Changing an Antibody Fv Against a Rubrerythrin Diiron-Binding Domain

Target, a rubrerythrin diiron-binding domain-containing protein from Chloroflexota: MDWLSFLKIMAMEEHAARAKYQLAMDLAEDQELKAFFERLRDEEAFHAQFLEGEYEKLEKKLAAQG
Starting binder, an antibody Fv with heavy (H:) and light (L:) chains: VH: QVQLVQSGAELKKPGSSVKVSCKASGYTFTDSFMNWVKQAPGQGLEWIGRIDPETGATHYNQDFKDKATLTVDKSTNTAYMELSSLRSEDTAVYYCARETRGSLKDWGQGTLVTVSS VL: DIQMTQSPSTLSASVGDRVTITCKASENITFILSWYQQKPGKAPKLLIYGTDFLQTGVPSRFSGSGSGTDFTLTISSLQPDDFATYYCGQSPDLSLTFGQGTKVEVK

Structure prediction before any mutation:
């Protein structure tokens, strides 16, 4: 199993989800619904950032082993 | 096999409008954003905008916000781009492209729109 | 919007050369960068996504590297089929932006 590839793909999926919620947020007219999508967008952005950080940690660990 | 088939070349006069179609097959149409890209003669690639076919929601490059309108018809798996108030600088090849994980994985063959008097 | 700057704008090379094209982002985009190949009269073709993932059917002589703001496309041994224009594109910003392109032409 290539864990570096897995983490990178997952981060890319989180960015795609972020984009989907941004579009939903922009489309929605109800302010409470917009706030809901804004929150979901921000959670996906945080998930992407977290995955990217874990990718970098793992990459450094594997490089130190070689 | 994913295919994006675009409508044919258009010759238009300044001030008119044009609607380019992009018929998708080989995947679930509502699962991927559809993007539109402009390439003026001898120039690079310029992103126009994207549409989520599931909801109809759009996001435009600010340079195209007052020029392009993106729509979809889910019943025919077809995306559309309409360009309004055509001018000579709108002469270009226009591509539709399917977005997967933020990359433009599948591209239409392009539609040449020529604007001349 | 994040600007993408490619260098060089034009590159003259011979079959068998190692070719390196760079792309710089105006802001950190981590690793969410793609490379596209375009030949005259044809649509662009995705070569690499996520900085270094080879798209299915792309020859292994193509590779990508980099992170953050500095990215590289490498062709390890240029083939006749590789004379084309190459574009980088980024997507972590919600607006897609492309580099201005690098034309690889016969020396």
């Amino acid at each position: 199993m290539d864990w570096l590839s897995f983490l990178k793909i997952m981060a890319m999926e989180e960015h795609a989800a972020r984009a989907k919620y941004q579009l939903a947020m922009d489309l929605a007219e109800d302010q409470e619904l917009k706030a809901f999508f804004e929150r979901l967008r921000d959670e996906e952005a945080f998930h992407a950032q977290f995955l990217e950080g874990e990718y970098e940690k793992l990459e450094k660990k594997l490089a130190a082993q070689g | 096999q994913v295919q994006l088939v675009q409508s044919g070349a258009e010759l238009k006069k300044p001030g008119s409008s044009v609607k380019v179609s992009c018929k998708a097959s080989g995947y679930t149409f509502t699962d991927s954003f559809m993007n539109w890209v402009k390439q003026a003669p001898g120039q690079g690639l310029e992103w126009i905008g994207r549409i989520d076919p599931e909801t109809g929601a759009t996001h435009y490059n600010q340079d195209f916000k007052d020029k392009a309108t993106l729509t979809v018809d889910k019943s025919t798996n077809t995306a559309y781009m309409e360009l309004s108030s055509l001018r000579s600088e709108d002469t270009a090849v226009y591509y539709c492209a399917r977005e997967t994980r933020g990359s433009l994985k599948d591209w239409g063959q392009g539609t040449l729109v020529t604007v001349s008097s | 919007d994040i600007q993408m700057t490619q260098s060089p704008s034009t590159l003259s090379a011979s079959v068998g050369d190692r070719v390196t094209i760079t792309c710089k982002a105006s802001e950190n985009i981590t690793f969410i960068l793609s490379w596209y190949q375009q030949k005259p009269g044809k649509a662009p073709k995705l070569l690499i996504y996520g900085t270094d993932f080879l798209q299915t059917g792309v020859p292994s002589r193509f590779s990508g590297s980099g992170s953050g703001t500095d990215f590289t496309l490498t062709i390890s041994s240029l083939q006749p089929d590789d004379f084309a224009t190459y574009y980088c594109g980024q997507s972590p910003d919600l607006s897609l932006t492309f580099g201005q392109g690098t034309k690889v032409e016969v020396k």

Residues are numbered sequentially along each chain as shown, so antibody numbers may differ from standard schemes. Structures and outcomes here are all computed, and none comes from a binding measurement.

The binder sits on helices of the target. The surface there mixes nonpolar residues (Ile9, Ala11, Met12, Ala19, Leu23, Leu27) with positive ones (Lys8, Arg18, Lys20) and negative ones (Glu13, Glu52). In the starting model, the heavy chain covers the stretch around Lys20 and Leu23, and H:Arg101 pairs with target Glu13. The light chain covers Lys8, Met12 and Glu52, largely through L:Phe31 and L:Phe53. Each step below is compared with the current lead, the best design so far.

1. What happens if H:Glu54Gly + H:Thr100Ser are made together? In CDR-H2, H:Glu54 forms a salt bridge with target Lys20. H:Thr100, in CDR-H3, has no lasting contact with the target. Result: the pair is predicted to be beneficial and becomes the current lead. Neither Gly54 nor Ser100 holds a steady contact, so the contacts do not explain the gain. The model still improves without this salt bridge, perhaps because H:Asp52 also pairs with Lys20.

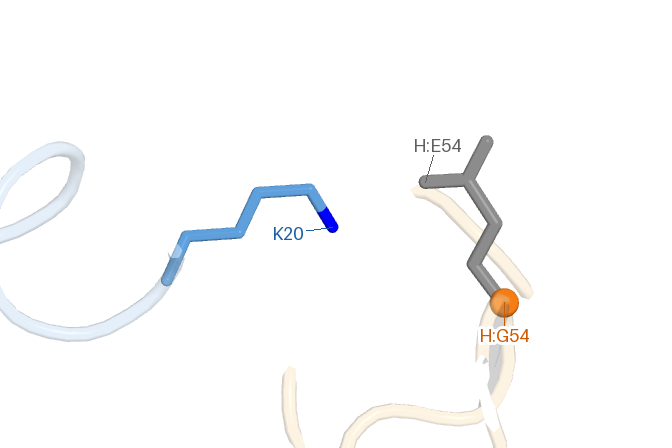
H:Glu54Gly, with the old side chain in gray, the new residue in orange and target Lys20 in blue. Dashes in these pictures mark polar contacts in a single prediction; the text counts only contacts that most of the models share.

2. Can nonpolar side chains serve in CDR-H2, with H:Asp52Leu + H:Thr55Ile? H:Asp52 makes a salt bridge with target Lys20, while H:Thr55 only grazes Leu27. Result: predicted affinity increases, and this design is the new current lead. Leu52 now lies against Lys20, and Ile55 covers Ala24 and Leu27. The backbone of H:Asp31 gains a hydrogen bond to Lys20, while L:Phe31 loses its contact with Tyr55. A likely reason is that Ile55 offers more nonpolar surface to Ala24 and Leu27 than threonine did.

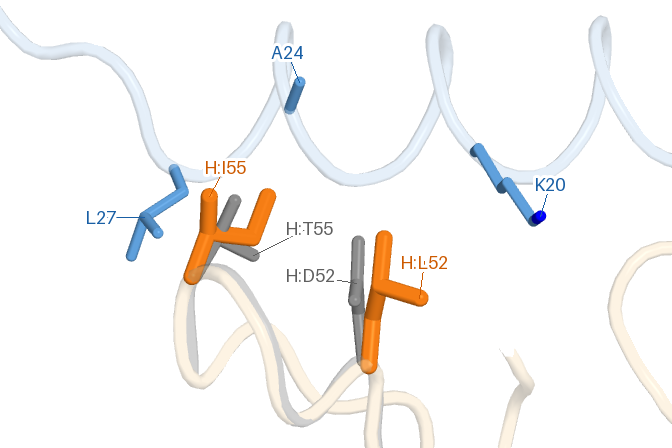
H:Asp52Leu and H:Thr55Ile near target Lys20, Ala24 and Leu27.

3. How much does one carbon matter, in H:Ile55Val + L:Ile32Val? H:Ile55 covers target Ala24 and Leu27, and L:Ile32, in CDR-L1, rests on Met12 and His15. Result: the changes are predicted to impair binding strongly, and the lead stays. Val55 keeps Leu27 but loses Ala24, and Val32 has only slight contact with Met12 and His15. The shorter side chains probably reach less of the surface, though the step cannot say which one costs more.

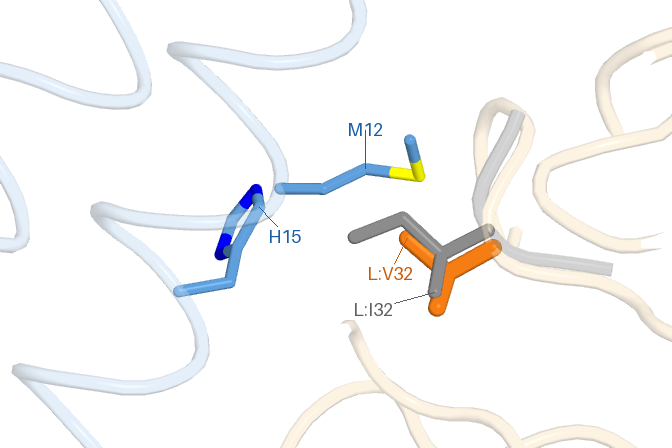
L:Ile32Val beside target Met12 and His15.

4. What do a charge reversal and a polar swap do, in H:Arg101Asp + L:Phe53Gln? H:Arg101 touches target Met12 and forms a salt bridge with Glu13. L:Phe53, in CDR-L2, covers Ser5, Lys8, Ile9 and Met12. Result: the predicted effect is negative, and the lead is unchanged. Asp101 still touches Met12 but now brings a negative charge close to negative Glu13, which plausibly hurts. Gln53 gains a hydrogen bond to Ser5 and keeps Lys8, but gives up Ile9 and Met12.

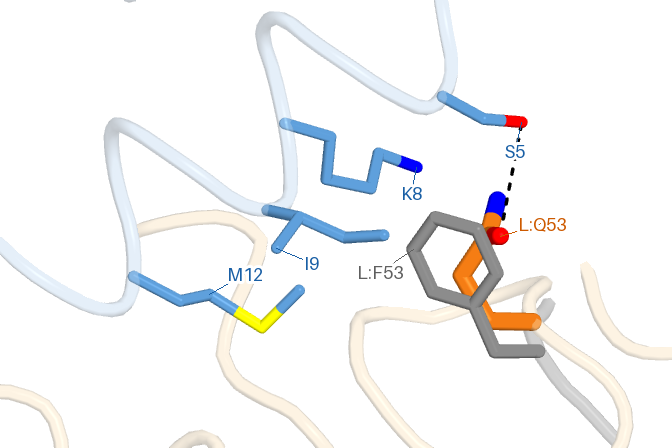
L:Phe53Gln among target Ser5, Lys8, Ile9 and Met12.

5. Does a neutral residue do better at the first of these sites, in H:Arg101Asn + L:Gly50Asp? H:Arg101 again touches Met12 and pairs with Glu13 of the target, and L:Gly50, in CDR-L2, only brushes Lys8 and Met12. Result: the design scores far below the lead, which stands. The model does not settle on a trustworthy arrangement, so the new contacts cannot be read. Asparagine has no charge to offer Glu13, which may contribute, but Asp50 could matter as much.

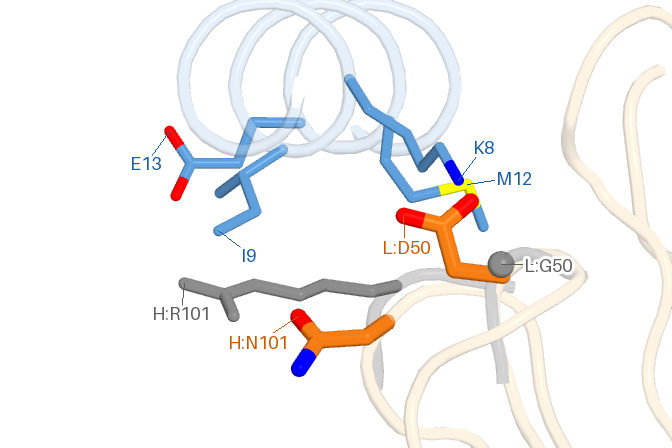
H:Arg101Asn and L:Gly50Asp, with target Lys8, Ile9, Met12 and Glu13.

6. What do three swaps to nonpolar residues bring, in H:Arg50Met + L:Ile32Leu + L:Leu94Ile? H:Arg50 makes only a slight contact with target Ala19. L:Ile32 rests on Met12 and His15, and L:Leu94, in CDR-L3, on Ala19, Gln22 and Leu23. Result: the trio is predicted to improve binding and becomes the current lead. Met50 now sits against Leu23, while Leu32 and Ile94 keep the contacts of the residues they replace. L:Phe31 also regains Tyr55. Uncharged methionine probably suits Leu23 better than arginine, but the three changes are not separated.

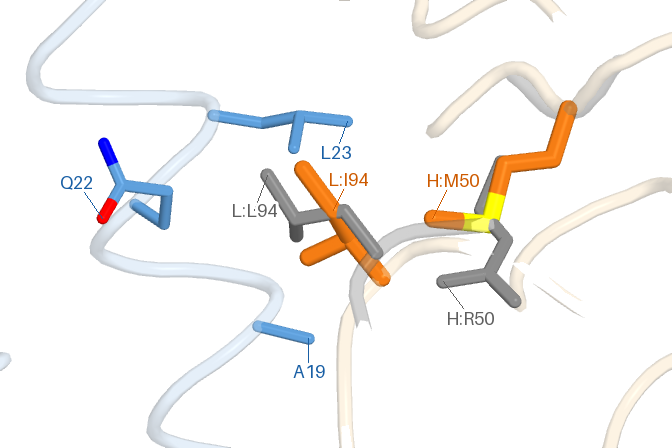
H:Arg50Met and L:Leu94Ile near target Ala19, Gln22 and Leu23.

7. Is there room for larger or branched residues in CDR-H2, with H:Met50Ile + H:Ala57Met + H:Thr58Leu? H:Met50 sits against target Leu23, H:Ala57 against Leu23 and Leu27, and H:Thr58 grazes Leu23. Result: predicted affinity decreases sharply, and the lead holds. Met57 adds Ala24 to its contacts, but Ile50 has no lasting one and Leu58 still only grazes the target. H:Asp31 and H:Leu52 lose Lys20, and H:Phe33 loses Ala19, while L:Phe31 gains Met12. Added bulk may disturb the neighboring residues, since local gains come with losses nearby.

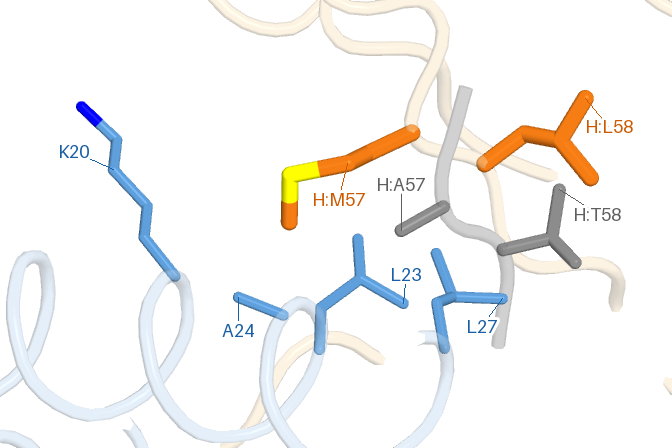
H:Ala57Met and H:Thr58Leu near target Lys20, Leu23, Ala24 and Leu27.

8. Can the light chain take more polar rings, in L:Phe31Tyr + L:Gly50Pro + L:Phe53His? L:Phe31 covers target Lys8, Ala11, Glu52 and Tyr55. L:Gly50 makes a backbone hydrogen bond to Lys8, and L:Phe53 covers Ser5, Lys8, Ile9 and Met12. Result: the set is predicted to be strongly deleterious, so the lead remains. The binder is modeled in a different place: Tyr31 has no steady contact, while Pro50 meets Leu23 and Leu27 and His53 meets Leu27. Tyrosine and histidine are more polar than phenylalanine, which may weaken the original fit, but the shift hides each change's share.

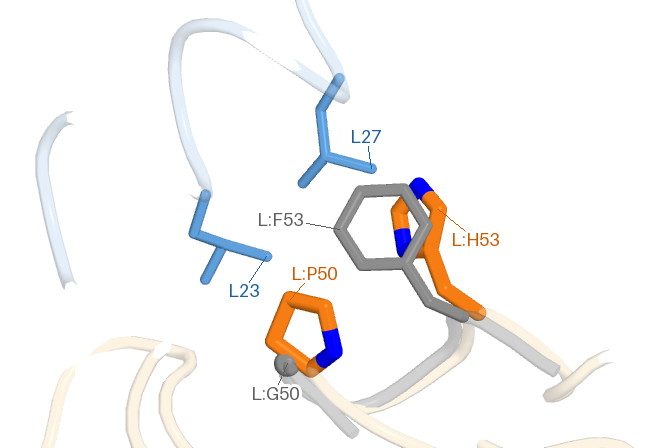
L:Gly50Pro and L:Phe53His near target Leu23 and Leu27, with the old binder laid onto the new pose.

9. What if L:Gly50Asp is paired with a nonpolar change, L:Thr30Ile? L:Thr30, in CDR-L1, rests on target Glu52, and L:Gly50 holds its backbone hydrogen bond to Lys8. Result: this design scores far below the current lead, which is kept. Again the model gives no reliable placement. Aspartate near Lys8 should be favorable by charge alone, so charge does not explain the drop.

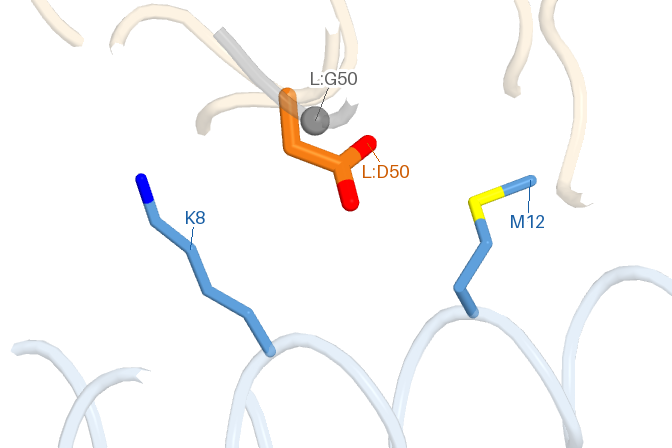
L:Gly50Asp near target Lys8 and Met12.

10. Does a larger aromatic help, in L:Phe53Trp + L:Pro92Leu + L:Asp93Arg? L:Phe53 covers target Ser5, Lys8, Ile9 and Met12. In CDR-L3, L:Pro92 makes a backbone hydrogen bond to Arg18, which L:Asp93 lightly touches. Result: the trio is predicted to impair binding, and the lead stays. Trp53 keeps all four contacts and Leu92 keeps the backbone bond, but Arg93 has no steady contact and H:Arg101 no longer rests against Glu13. Placing a positive Arg93 near positive Arg18 is one plausible cost.

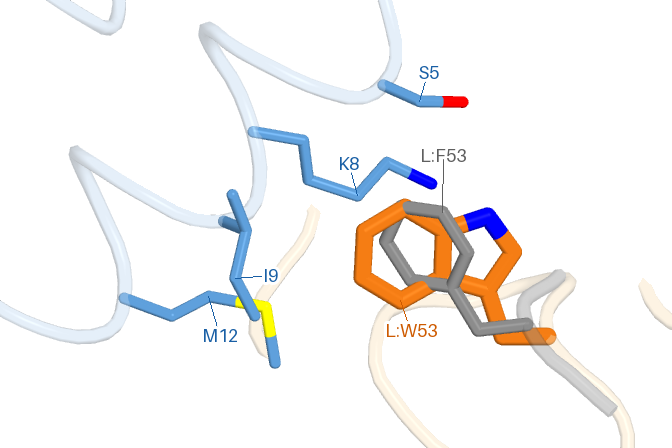
L:Phe53Trp among target Ser5, Lys8, Ile9 and Met12.

11. How much rests on an aromatic ring in CDR-H1, in H:Phe33Ala + H:Ile55Asp? H:Phe33 covers target Ala19, Lys20 and Leu23, and H:Ile55 covers Ala24 and Leu27. Result: the predicted effect is strongly negative, and the lead is unchanged. Ala33 has no lasting contact, and Asp55 keeps only Leu27. H:Leu52 gains Leu23 and H:Arg101 gains Met12, but these do not make up the loss. Removing a large ring and placing a charge on a nonpolar patch are both likely costs.

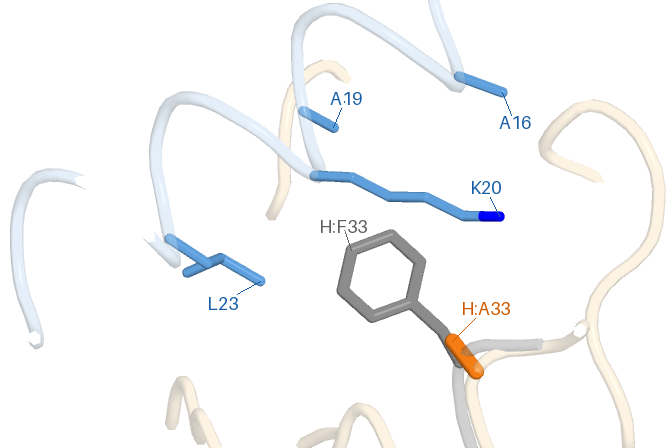
H:Phe33Ala near target Ala16, Ala19, Lys20 and Leu23.

12. Can CDR-H2 hold more nonpolar bulk, in H:Ile55Phe + H:Ala57Ile + L:Thr30Ser? H:Ile55 covers target Ala24 and Leu27, H:Ala57 rests on Leu23 and Leu27, and L:Thr30 on Glu52. Result: predicted affinity falls by a wide margin, and the lead holds. Phe55 finds no steady contact, though Ile57 keeps both leucines and Ser30 forms a hydrogen bond to Glu52. H:Asp31 and H:Leu52 lose Lys20, and H:Phe33 loses Ala19. The larger side chains may simply fit poorly here.

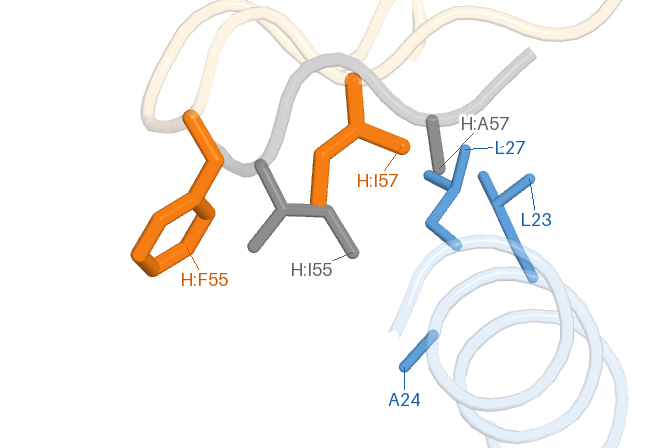
H:Ile55Phe and H:Ala57Ile near target Leu23, Ala24 and Leu27.

13. What does a full aromatic ring do at the second of those sites, in H:Ala57Phe + L:Phe53His? H:Ala57 rests on target Leu23 and Leu27, and L:Phe53 covers Ser5, Lys8, Ile9 and Met12. Result: the pair is predicted to be highly deleterious, and the lead remains. The binder moves to another pose, where Phe57 meets Lys8, Ala11, Met12 and Tyr55 and His53 meets Leu27. Phenylalanine is much larger than alanine and may not fit the original arrangement, but the step does not isolate it.

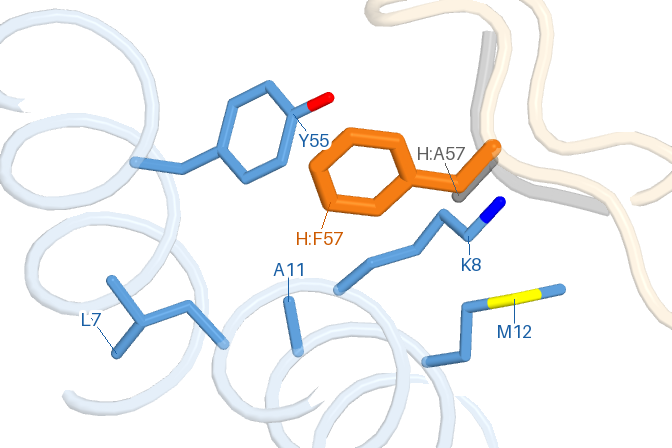
H:Ala57Phe near target Leu7, Lys8, Ala11, Met12 and Tyr55, with the old binder laid onto the new pose.

14. Do polar changes around the light-chain edge matter, in L:Thr30Ser + L:Thr51Asn + L:Pro92Glu? L:Thr30 rests on target Glu52, L:Thr51 grazes Lys8, and L:Pro92 makes its backbone hydrogen bond to Arg18. Result: the set is predicted to be neutral, and the lead is kept. Ser30 touches Glu52 only slightly, Asn51 gains a hydrogen bond to Lys8, and Glu92 keeps the backbone bond. L:Phe31 also gains Met12. Small gains and losses may cancel out.

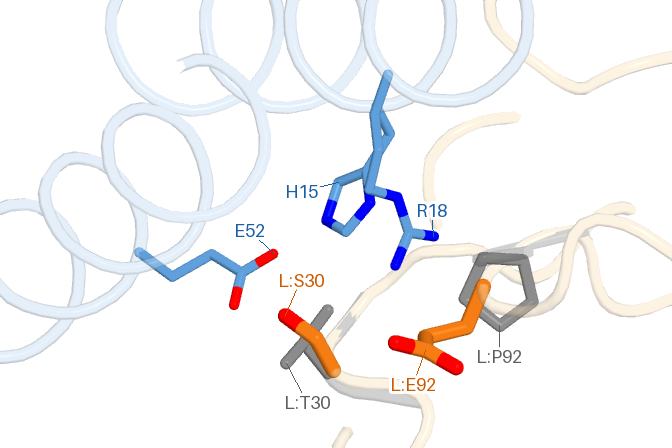
L:Thr30Ser and L:Pro92Glu near target His15, Arg18 and Glu52.

15. Can CDR-L1 manage without its aromatic ring, in L:Thr30Val + L:Phe31Ser? L:Thr30 rests on target Glu52, and L:Phe31 covers Lys8, Ala11, Glu52 and Tyr55. Result: the design scores below the current lead, which stays in place. Val30 keeps Glu52, but Ser31 only grazes Lys8. Serine is probably too small and polar to replace the ring's broad contact.

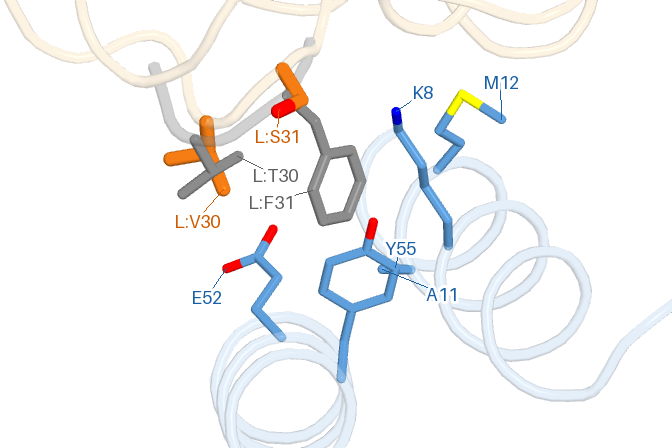
L:Thr30Val and L:Phe31Ser near target Lys8, Ala11, Met12, Glu52 and Tyr55.

The best design overall is the one from step 6, predicted to be far better than the start: VH: QVQLVQSGAELKKPGSSVKVSCKASGYTFTDSFMNWVKQAPGQGLEWIGMILPGIGATHYNQDFKDKATLTVDKSTNTAYMELSSLRSEDTAVYYCARESRGSLKDWGQGTLVTVSS VL: DIQMTQSPSTLSASVGDRVTITCKASENITFLLSWYQQKPGKAPKLLIYGTDFLQTGVPSRFSGSGSGTDFTLTISSLQPDDFATYYCGQSPDISLTFGQGTKVEVK

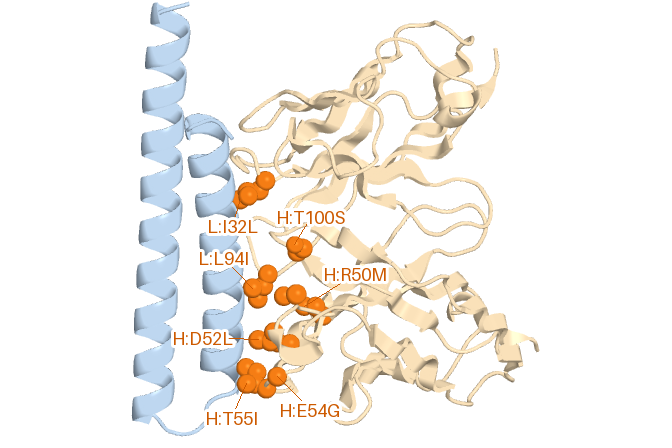
The whole final complex, with the target in pale blue, the binder in pale orange and the side chains that differ from the start as orange spheres.

What this target wants from a binder

The predictions favor a nonpolar heavy-chain surface over target Ala19, Leu23, Ala24 and Leu27. H:Phe33, H:Met50 and H:Ile55 supply it, and H:Leu52 lies against Lys20. At H:55, valine, aspartate and phenylalanine all appear in designs that score far lower, so size and polarity both seem to matter. H:Ala57 is best kept small: methionine, isoleucine and phenylalanine each appear in much weaker designs. H:Arg101 suits negative Glu13, and neither aspartate nor asparagine appears in a design that matches it.

On the light chain, the predictions favor phenylalanine at L:31 and L:53, over the patch from Ser5 to Met12 and on to Tyr55. More polar replacements lose contacts there, and even tryptophan at L:53, which keeps them, comes in a weaker set. L:32 works as isoleucine or leucine, while valine loses contact. L:Gly50 is best left alone, since aspartate and proline appear only in much weaker designs. L:92 bonds to Arg18 through its backbone, so its side chain seems freer to vary.

Salt bridges to Lys20 from H:52 and H:54 appear dispensable. Most of these changes were made in combination, so each position's share remains uncertain.